User: The target is a Bacillales protein containing an intracellular proteinase inhibitor BsuPI domain.

Target sequence: MLGNLENKGVKLTVHAWENSESVKFIITLLNNTDSEKIFIFRTGQQYDIHVLNPEGKEVYRYSKGRFFTQAIEYVNFDPGETRKWEETWDYKCDGKRVEPGEYIVSVTLAGNEEGVKTPLAKGRFTLS

Starting antibody Fv, with heavy (HC) and light (LC) chains each numbered sequentially: VH: QVQLVQSGAEVKKPGASVKVSCKASGYTFTKHNINWVRQAPGQGLEWMGLINPNSGITNYAQKLQGRVTMTTDTSTSTAYMELRSLRSDDTAVYYCARKDGRRGLGYWGQGTLVTVSS VL: DIQMTQSPSSLSASVGDRVTITCKASQNIYGKLGWYQQKPGKAPKRLIYSASNLDSGVPSRFSGSGSGTEFTLTISNLQPEDFATYYCQQTYQSPVTFGQGTKLEIK

Here is the predicted structure of the unmutated complex.
């Protein structure tokens, strides 16, 4: 049975773990293929994270106000390998805690395989 | 069993080119990159570059950019490394090598001595 | 590029000795470190992969440890066949880079 082959490919996922003062985003990249991959990152930025409020307005962007090196990296990503990152958001937009509700987080990897679209992942979380 | 068998030793003059072949067997050739590594006499190992046989995408060591070309022929499961504008300090044993999954370079050719002398 | 710095560059030891070779990466390589043995006239042979895993057929007197940027190869109870040159190698990024080598000689 080859059911796992339906998910073959490079897979990006994001999971949010919310608590009262912050949310932690766990970002996972998986090479679910049997082929070696090389990802090209054209700056020091590894990903970007966007959070939308219930009205669809962006209330958080990871890259906002950050500086990244301008060095290109060729990262090897072998069959079955995973890579994980963690980021935390304190629920503040322009210094003020955002309203309760259901939020959408989107993660875009900042690197890609040559000729392949940059991976994207979405998740949801609730702020009480 | 995975095997990488390289072409024989070569003697070249400065300014010439050399093309070393690496015939692969025992696996699906297009699923794995071929790496090239050289070793000058009495010196350490120097990675030269790699090629993806499926896509043809290459990545070369910066020092060799402009002088090296790596190609493959998938119909014969053979990788090639050509080094142009040879200098005496290009005298080395040249290896092809393949990764064994996440385990690094597990499969190596026997090496090809290239001697560059005037 | 990620630089791999080995120490010592050479080492003299006797049969039965225990020796340690170290390797330092210029940045985190996420455990993607191999150790290779090379004897004169031969291609390098993988001993250790992913920092600490012994390759098939390699005697248990070889061991690897470390994480982040610092790694060690330990050889216990040295045998005559262990006198060779040893290299570390990172495969996290291209270019793949090697340490400069450690020559282990019989005293």
């Amino acid at each position: 049975m080859l059911g796992n082959l339906e998910n073959k490919g490079v897979k990006l996922t994001v999971h949010a773990w919310e608590n009262s003062e912050s949310v932690k985003f766990i970002i996972t990249l998986l090479n679910n293929t049997d082929s070696e991959k090389i990802f090209i990152f054209r700056t020091g930025q590894q990903y970007d994270i966007h959070v939308l409020n219930p009205e669809g307005k962006e209330v958080y962007r990871y890259s906002k106000g950050r500086f990244f090196t301008q060095a290109i990296e060729y990262v090897n990503f072998d069959p079955g390998e995973t890579r994980k990152w963690e980021e935390t958001w304190d629920y503040k937009c322009d210094g003020k805690r955002v309203e309760p509700g259901e939020y959408i987080v989107s993660v875009t990897l900042a690197g890609n395989e040559e000729g392949v679209k940059t991976p994207l992942a979405k998740g949801r979380f609730t702020l009480s | 069993q995975v095997q990488l068998v390289q072409s024989g030793a070569e003697v070249k003059k400065p300014g010439a080119s050399v093309k070393v072949s690496c015939k692969a067997s025992g696996y699906t050739f297009t699923k794995h990159n071929i790496n090239w590594v050289r070793q000058a006499p009495g010196q350490g190992l120097e990675w030269m570059g790699l090629i993806n046989p499926n896509s043809g995408i290459t990545n070369y060591a910066q020092k060799l950019q402009g002088r090296v070309t790596m190609t493959t022929d998938t119909s014969t499961s053979t990788a090639y490394m050509e080094l142009r504008s040879l200098r005496s300090d290009d005298t080395a044993v040249y290896y092809c090598a393949r990764k064994d999954g996440r385990r690094g370079l597990g499969y190596w050719g026997q090496g090809t001595l290239v001697t560059v002398s005037s | 590029d990620i630089q791999m710095t080995q120490s010592p560059s050479s080492l003299s030891a006797s049969v039965g000795d225990r020796v340690t070779i170290t390797c330092k990466a210029s940045q985190n390589i996420y455990g993607k470190l191999g150790w290779y043995q090379q004897k004169p006239g031969k291609a390098p042979k993988r001993l250790i992969y992913s920092a600490s895993n012994l390759d098939s057929g390699v005697p248990s007197r070889f061991s690897g440890s470390g994480s982040g940027t610092e790694f060690t190869l330990t050889i216990s109870n040295l045998q005559p066949e262990d006198f060779a040159t040893y290299y570390c190698q990172q495969t996290y990024q291209s270019p793949v880079t090697f340490g400069q080598g450690t020559k282990l000689e019989i005293k």

Model: All structures and binding effects here are computed predictions, not measurements.

User: What would you expect from HC K to L at position 99 with LC S to F at position 94?

Model: HC K99 lies against target E36 and forms a salt bridge with D78, while LC S94 hydrogen-bonds to target Y74 and N76. Expect weaker binding, likely. No reliable pose emerges, so the lost charge pair is only a possible cause. The starting design remains the incumbent.

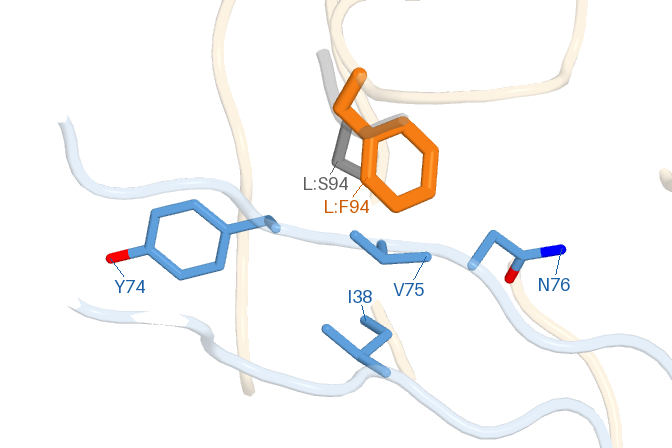
LC S to F at position 94 near target Y74 and N76, with the old side chain gray, the new orange and target residues blue. Throughout, dashed lines are the polar contacts of just the one model drawn; a bond that most other predictions lack is treated as absent in the text.

User: Evaluate HC R to M at position 102 with LC V to L at position 96.

Model: HC R102 rests on target D78 and E81, and LC V96 grazes target N76. Predicted affinity increases, and both mutations are kept. Methionine retains those contacts and adds target G80, while leucine finds no lasting partner. A flexible, nonpolar chain may fit this target loop better, though neither mutation is tested alone.

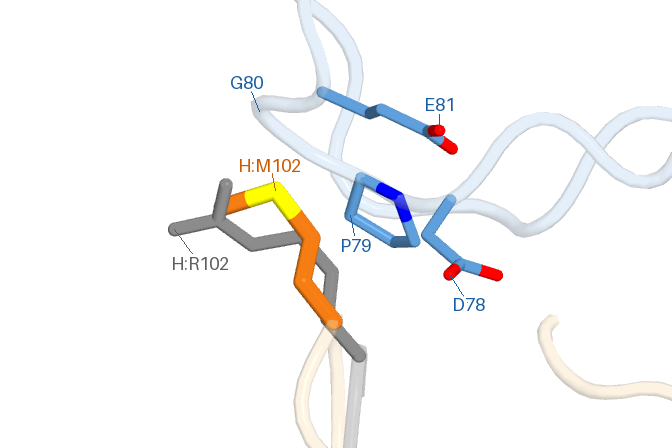
HC R to M at position 102 beside target D78 through E81.

User: How does the binder compare after HC L to E at position 50, plus LC Y to G at position 92, S to T at position 94 and L to F at position 96?

Model: HC L50 skims target I38 and N76, LC Y92 contacts target R83, LC S94 bonds to target Y74's backbone, and LC L96 has no steady partner. The variant is predicted to bind worse than the incumbent. The pose shifts, with LC T94 and F96 meeting target N76 and LC G92 losing R83. HC E50 sits near target E36, so repulsion may contribute.

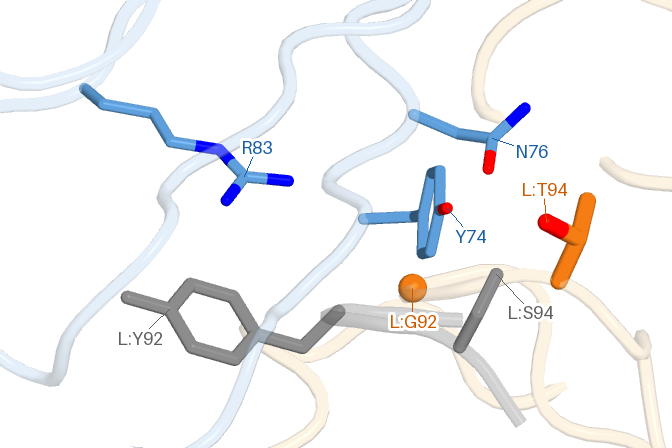
LC Y to G at position 92 and S to T at position 94, with target Y74, N76 and R83.

User: What would you expect from LC K to R at position 32 and T to S at position 91?

Model: LC K32 pairs with target E81, and LC T91 makes no stable contact. Expect stronger binding, probably. Arginine forms salt bridges with both target D78 and E81, while serine just brushes D78. The broad guanidinium group plausibly spans two acids better than lysine does. This becomes the incumbent.

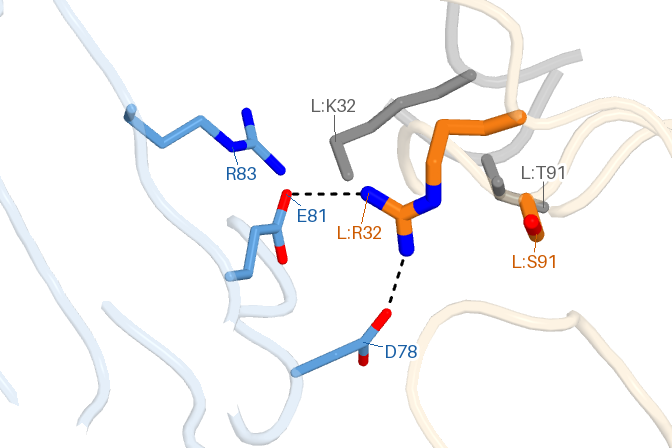
LC K to R at position 32 and T to S at position 91, with target D78, E81 and R83.

User: Evaluate HC I to Y at position 57 with LC Y to H at position 92.

Model: HC I57 nestles against target I38, Y74 and E114, and LC Y92 makes a backbone hydrogen bond to target R83. Predicted affinity decreases sharply. Histidine bonds to target N76 and R83, but HC Y57 keeps only I38, and HC N52 loses its contacts. The ring may fit poorly where compact isoleucine sits.

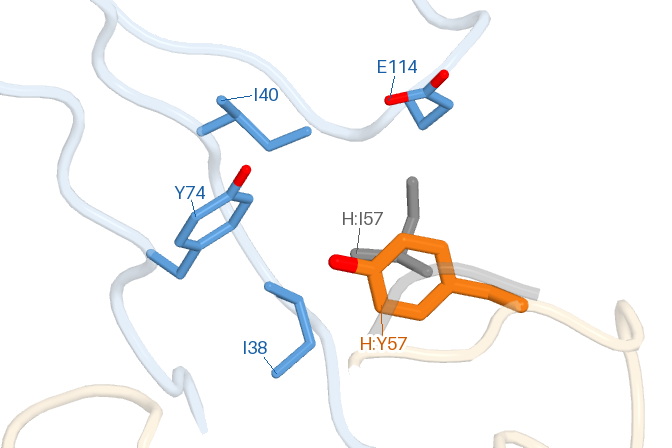
HC I to Y at position 57 among target I38, I40, Y74 and E114.

User: How does the binder compare after HC N to V at position 52 and I to K at position 57?

Model: HC N52 bonds to target E36's backbone and touches I38, which HC I57 covers along with Y74 and E114. The variant is predicted to bind far worse than the incumbent. Valine disengages, and lysine reaches only target E114. Losing both a hydrogen bond and nonpolar packing is the likely cost.

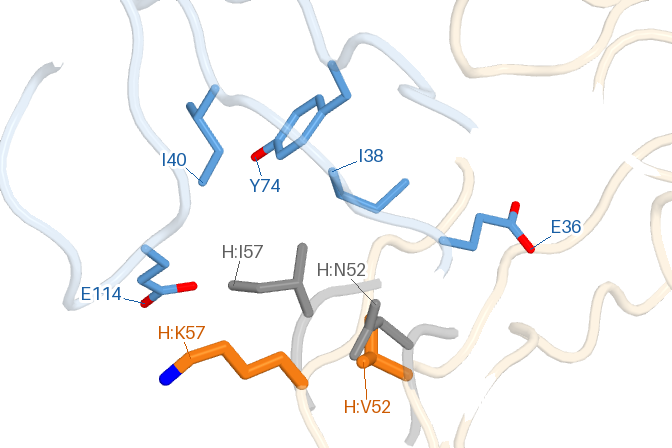
HC I to K at position 57 and N to V at position 52, with target E36, I38, Y74 and E114.

User: What would you expect from HC I to P at position 57 with LC R to K at position 32?

Model: HC I57 touches target I38, Y74 and E114, and LC R32 bridges target D78 and E81. Expect much weaker binding, likely. Lysine keeps both salt bridges here, whereas proline makes no lasting contact, which points toward the loss of isoleucine.

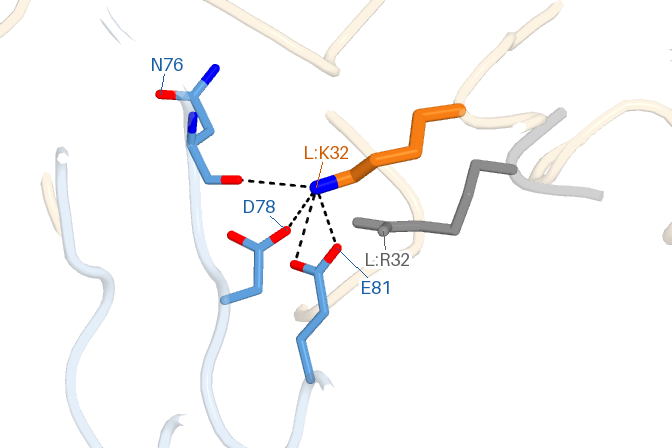
LC R to K at position 32 near target N76, D78 and E81.

User: Evaluate HC M to H at position 102 with LC R to L at position 32.

Model: HC M102 lies over target G80 and E81, and LC R32 pairs with target D78 and E81. Computed affinity decreases greatly. Neither replacement holds a contact, and the pose shifts, probably because two attachments to this acidic stretch disappear together.

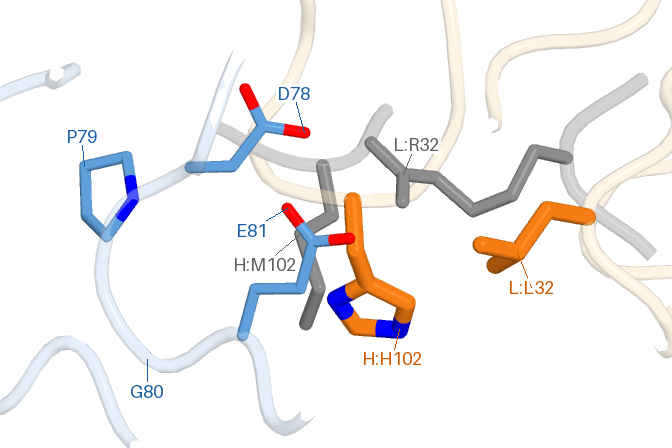
HC M to H at position 102 and LC R to L at position 32, with target D78 through E81.

User: How does the binder compare after LC R to L at position 32 and L to Y at position 96?

Model: LC R32 holds target D78 and E81, while LC L96 lacks a steady partner. Modelled binding is far worse than the incumbent's. In a shifted pose, LC L32 meets target I38, Y74 and N76, and LC Y96 hydrogen-bonds to target N76 and D78. These contacts apparently cannot replace the salt bridges.

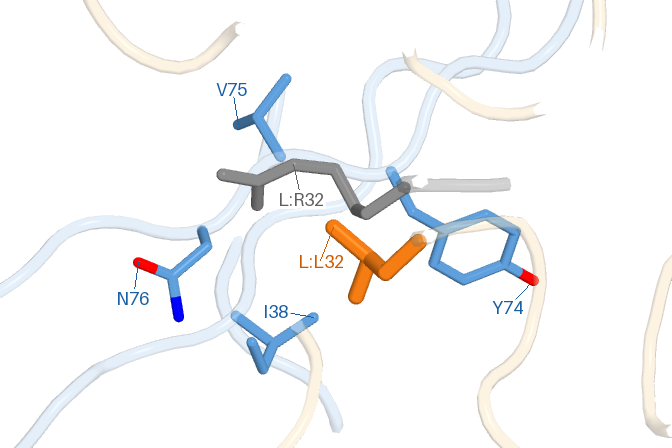
LC R to L at position 32 near target I38, Y74 and N76, with the old binder overlaid on the new pose.

User: What would you expect from HC M to L at position 102 and R to K at position 103, plus LC R to K at position 32 and S to T at position 94?

Model: HC M102 covers target G80 and E81, HC R103 has no regular contact, LC R32 bridges both target acids, and LC S94 bonds to target N76. Expect weaker binding, likely. Leucine preserves the packing, HC K103 stays unengaged, and threonine bonds to target Y74's backbone. LC K32 pairs only with target E81, so losing D78 may matter.

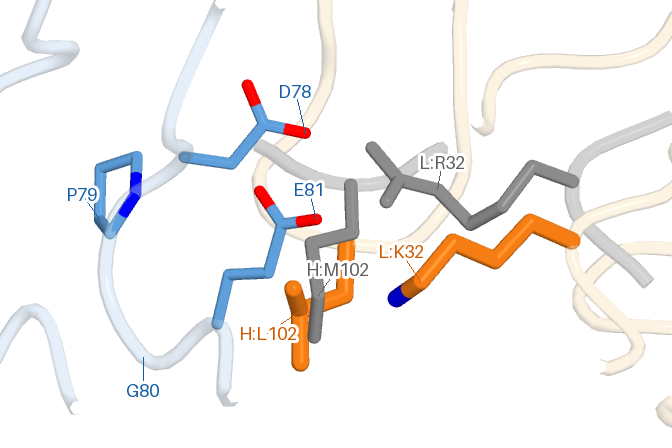
HC M to L at position 102 and LC R to K at position 32, with target D78 through E81.

User: Evaluate HC K to Y at position 99 with LC S to Q at position 91.

Model: HC K99 touches target E36 and pairs with D78, which LC S91 grazes. Predicted affinity decreases steeply. There is no dependable pose to explain why, but both variants lacking this lysine suffer, suggesting its charge matters.

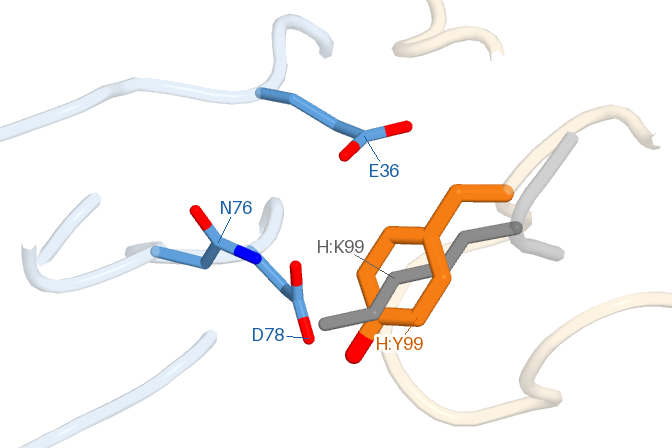
HC K to Y at position 99, overlaid on the earlier design's pose, near target E36, N76 and D78.

User: How does the binder compare after HC N to G at position 33 and I to L at position 57?

Model: HC N33 grips target E36 through backbone and side chain, and HC I57 meets target I38, Y74 and E114. The variant is predicted to bind far worse than the incumbent. Glycine keeps only the backbone bond, and leucine only target I38. Shape may count as much as hydrophobicity at HC position 57, though glycine could share the blame.

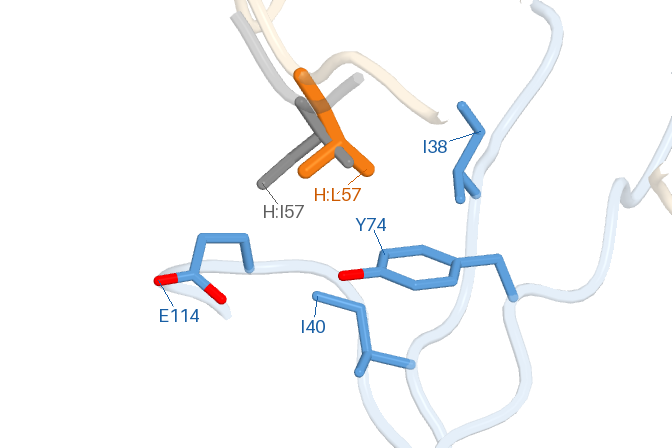
HC I to L at position 57 among target I38, I40, Y74 and E114.

User: What would you expect from HC K to E at position 31 with LC R to K at position 32?

Model: HC K31 pairs with target D34, touches S35 and bonds backbone to backbone with E36. LC R32 bridges target D78 and E81. Expect much weaker binding, likely. The pose is too uncertain to read, but glutamate plausibly repels the acidic loop, and losing arginine may add to the cost.

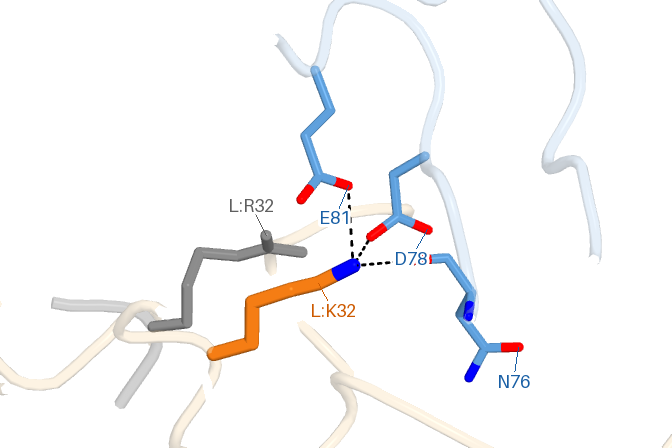
LC R to K at position 32 beside target N76, D78 and E81.

User: Evaluate HC N to K at position 54 and N to I at position 59, plus LC Y to N at position 30 and S to T at position 94.

Model: HC N54 and LC Y30 lack steady contacts, HC N59 brushes target Y74, and LC S94 bonds to target N76. Predicted affinity increases, and all four mutations are kept. HC I59 now packs against target Y74, LC T94 only skims Y74 and N76, and the other two remain unengaged. Nonpolar contact with the aromatic ring is a plausible reason, although no variant isolates it.

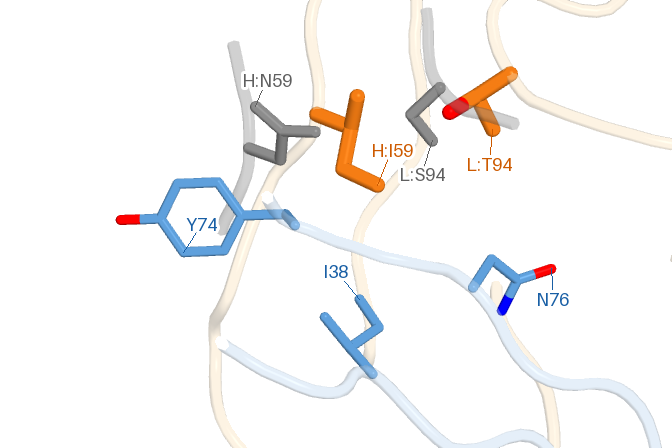
HC N to I at position 59 and LC S to T at position 94, with target I38, Y74 and N76.

User: Which design is best overall, and what does this target want?

Model: That last variant, predicted to bind far better than the start and modelled with a confident interface: VH: QVQLVQSGAEVKKPGASVKVSCKASGYTFTKHNINWVRQAPGQGLEWMGLINPKSGITIYAQKLQGRVTMTTDTSTSTAYMELRSLRSDDTAVYYCARKDGMRGLGYWGQGTLVTVSS VL: DIQMTQSPSSLSASVGDRVTITCKASQNINGRLGWYQQKPGKAPKRLIYSASNLDSGVPSRFSGSGSGTEFTLTISNLQPEDFATYYCQQSYQTPLTFGQGTKLEIK

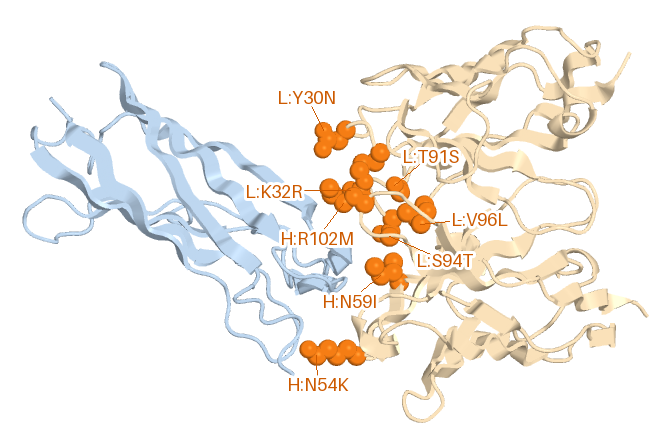
The whole final complex, with the target pale blue, the binder pale orange and side chains that differ from the start as orange spheres.

The predictions favor positive charges facing the target's acids: HC K31 at D34, HC K99 at D78, and LC R32, in preference to lysine, across D78 and E81. Small polar residues, HC N33 and N52, supply hydrogen bonds to target E36. Nonpolar chains complete the interface, with HC I57 on target I38, I40 and Y74, HC I59 on target Y74, and HC M102 on target G80 and E81.

They argue against acids near target D34 and E36, uncharged residues at HC position 99 or LC position 32, and replacing HC I57, even with leucine. Because every variant combines mutations, these individual preferences remain inferences.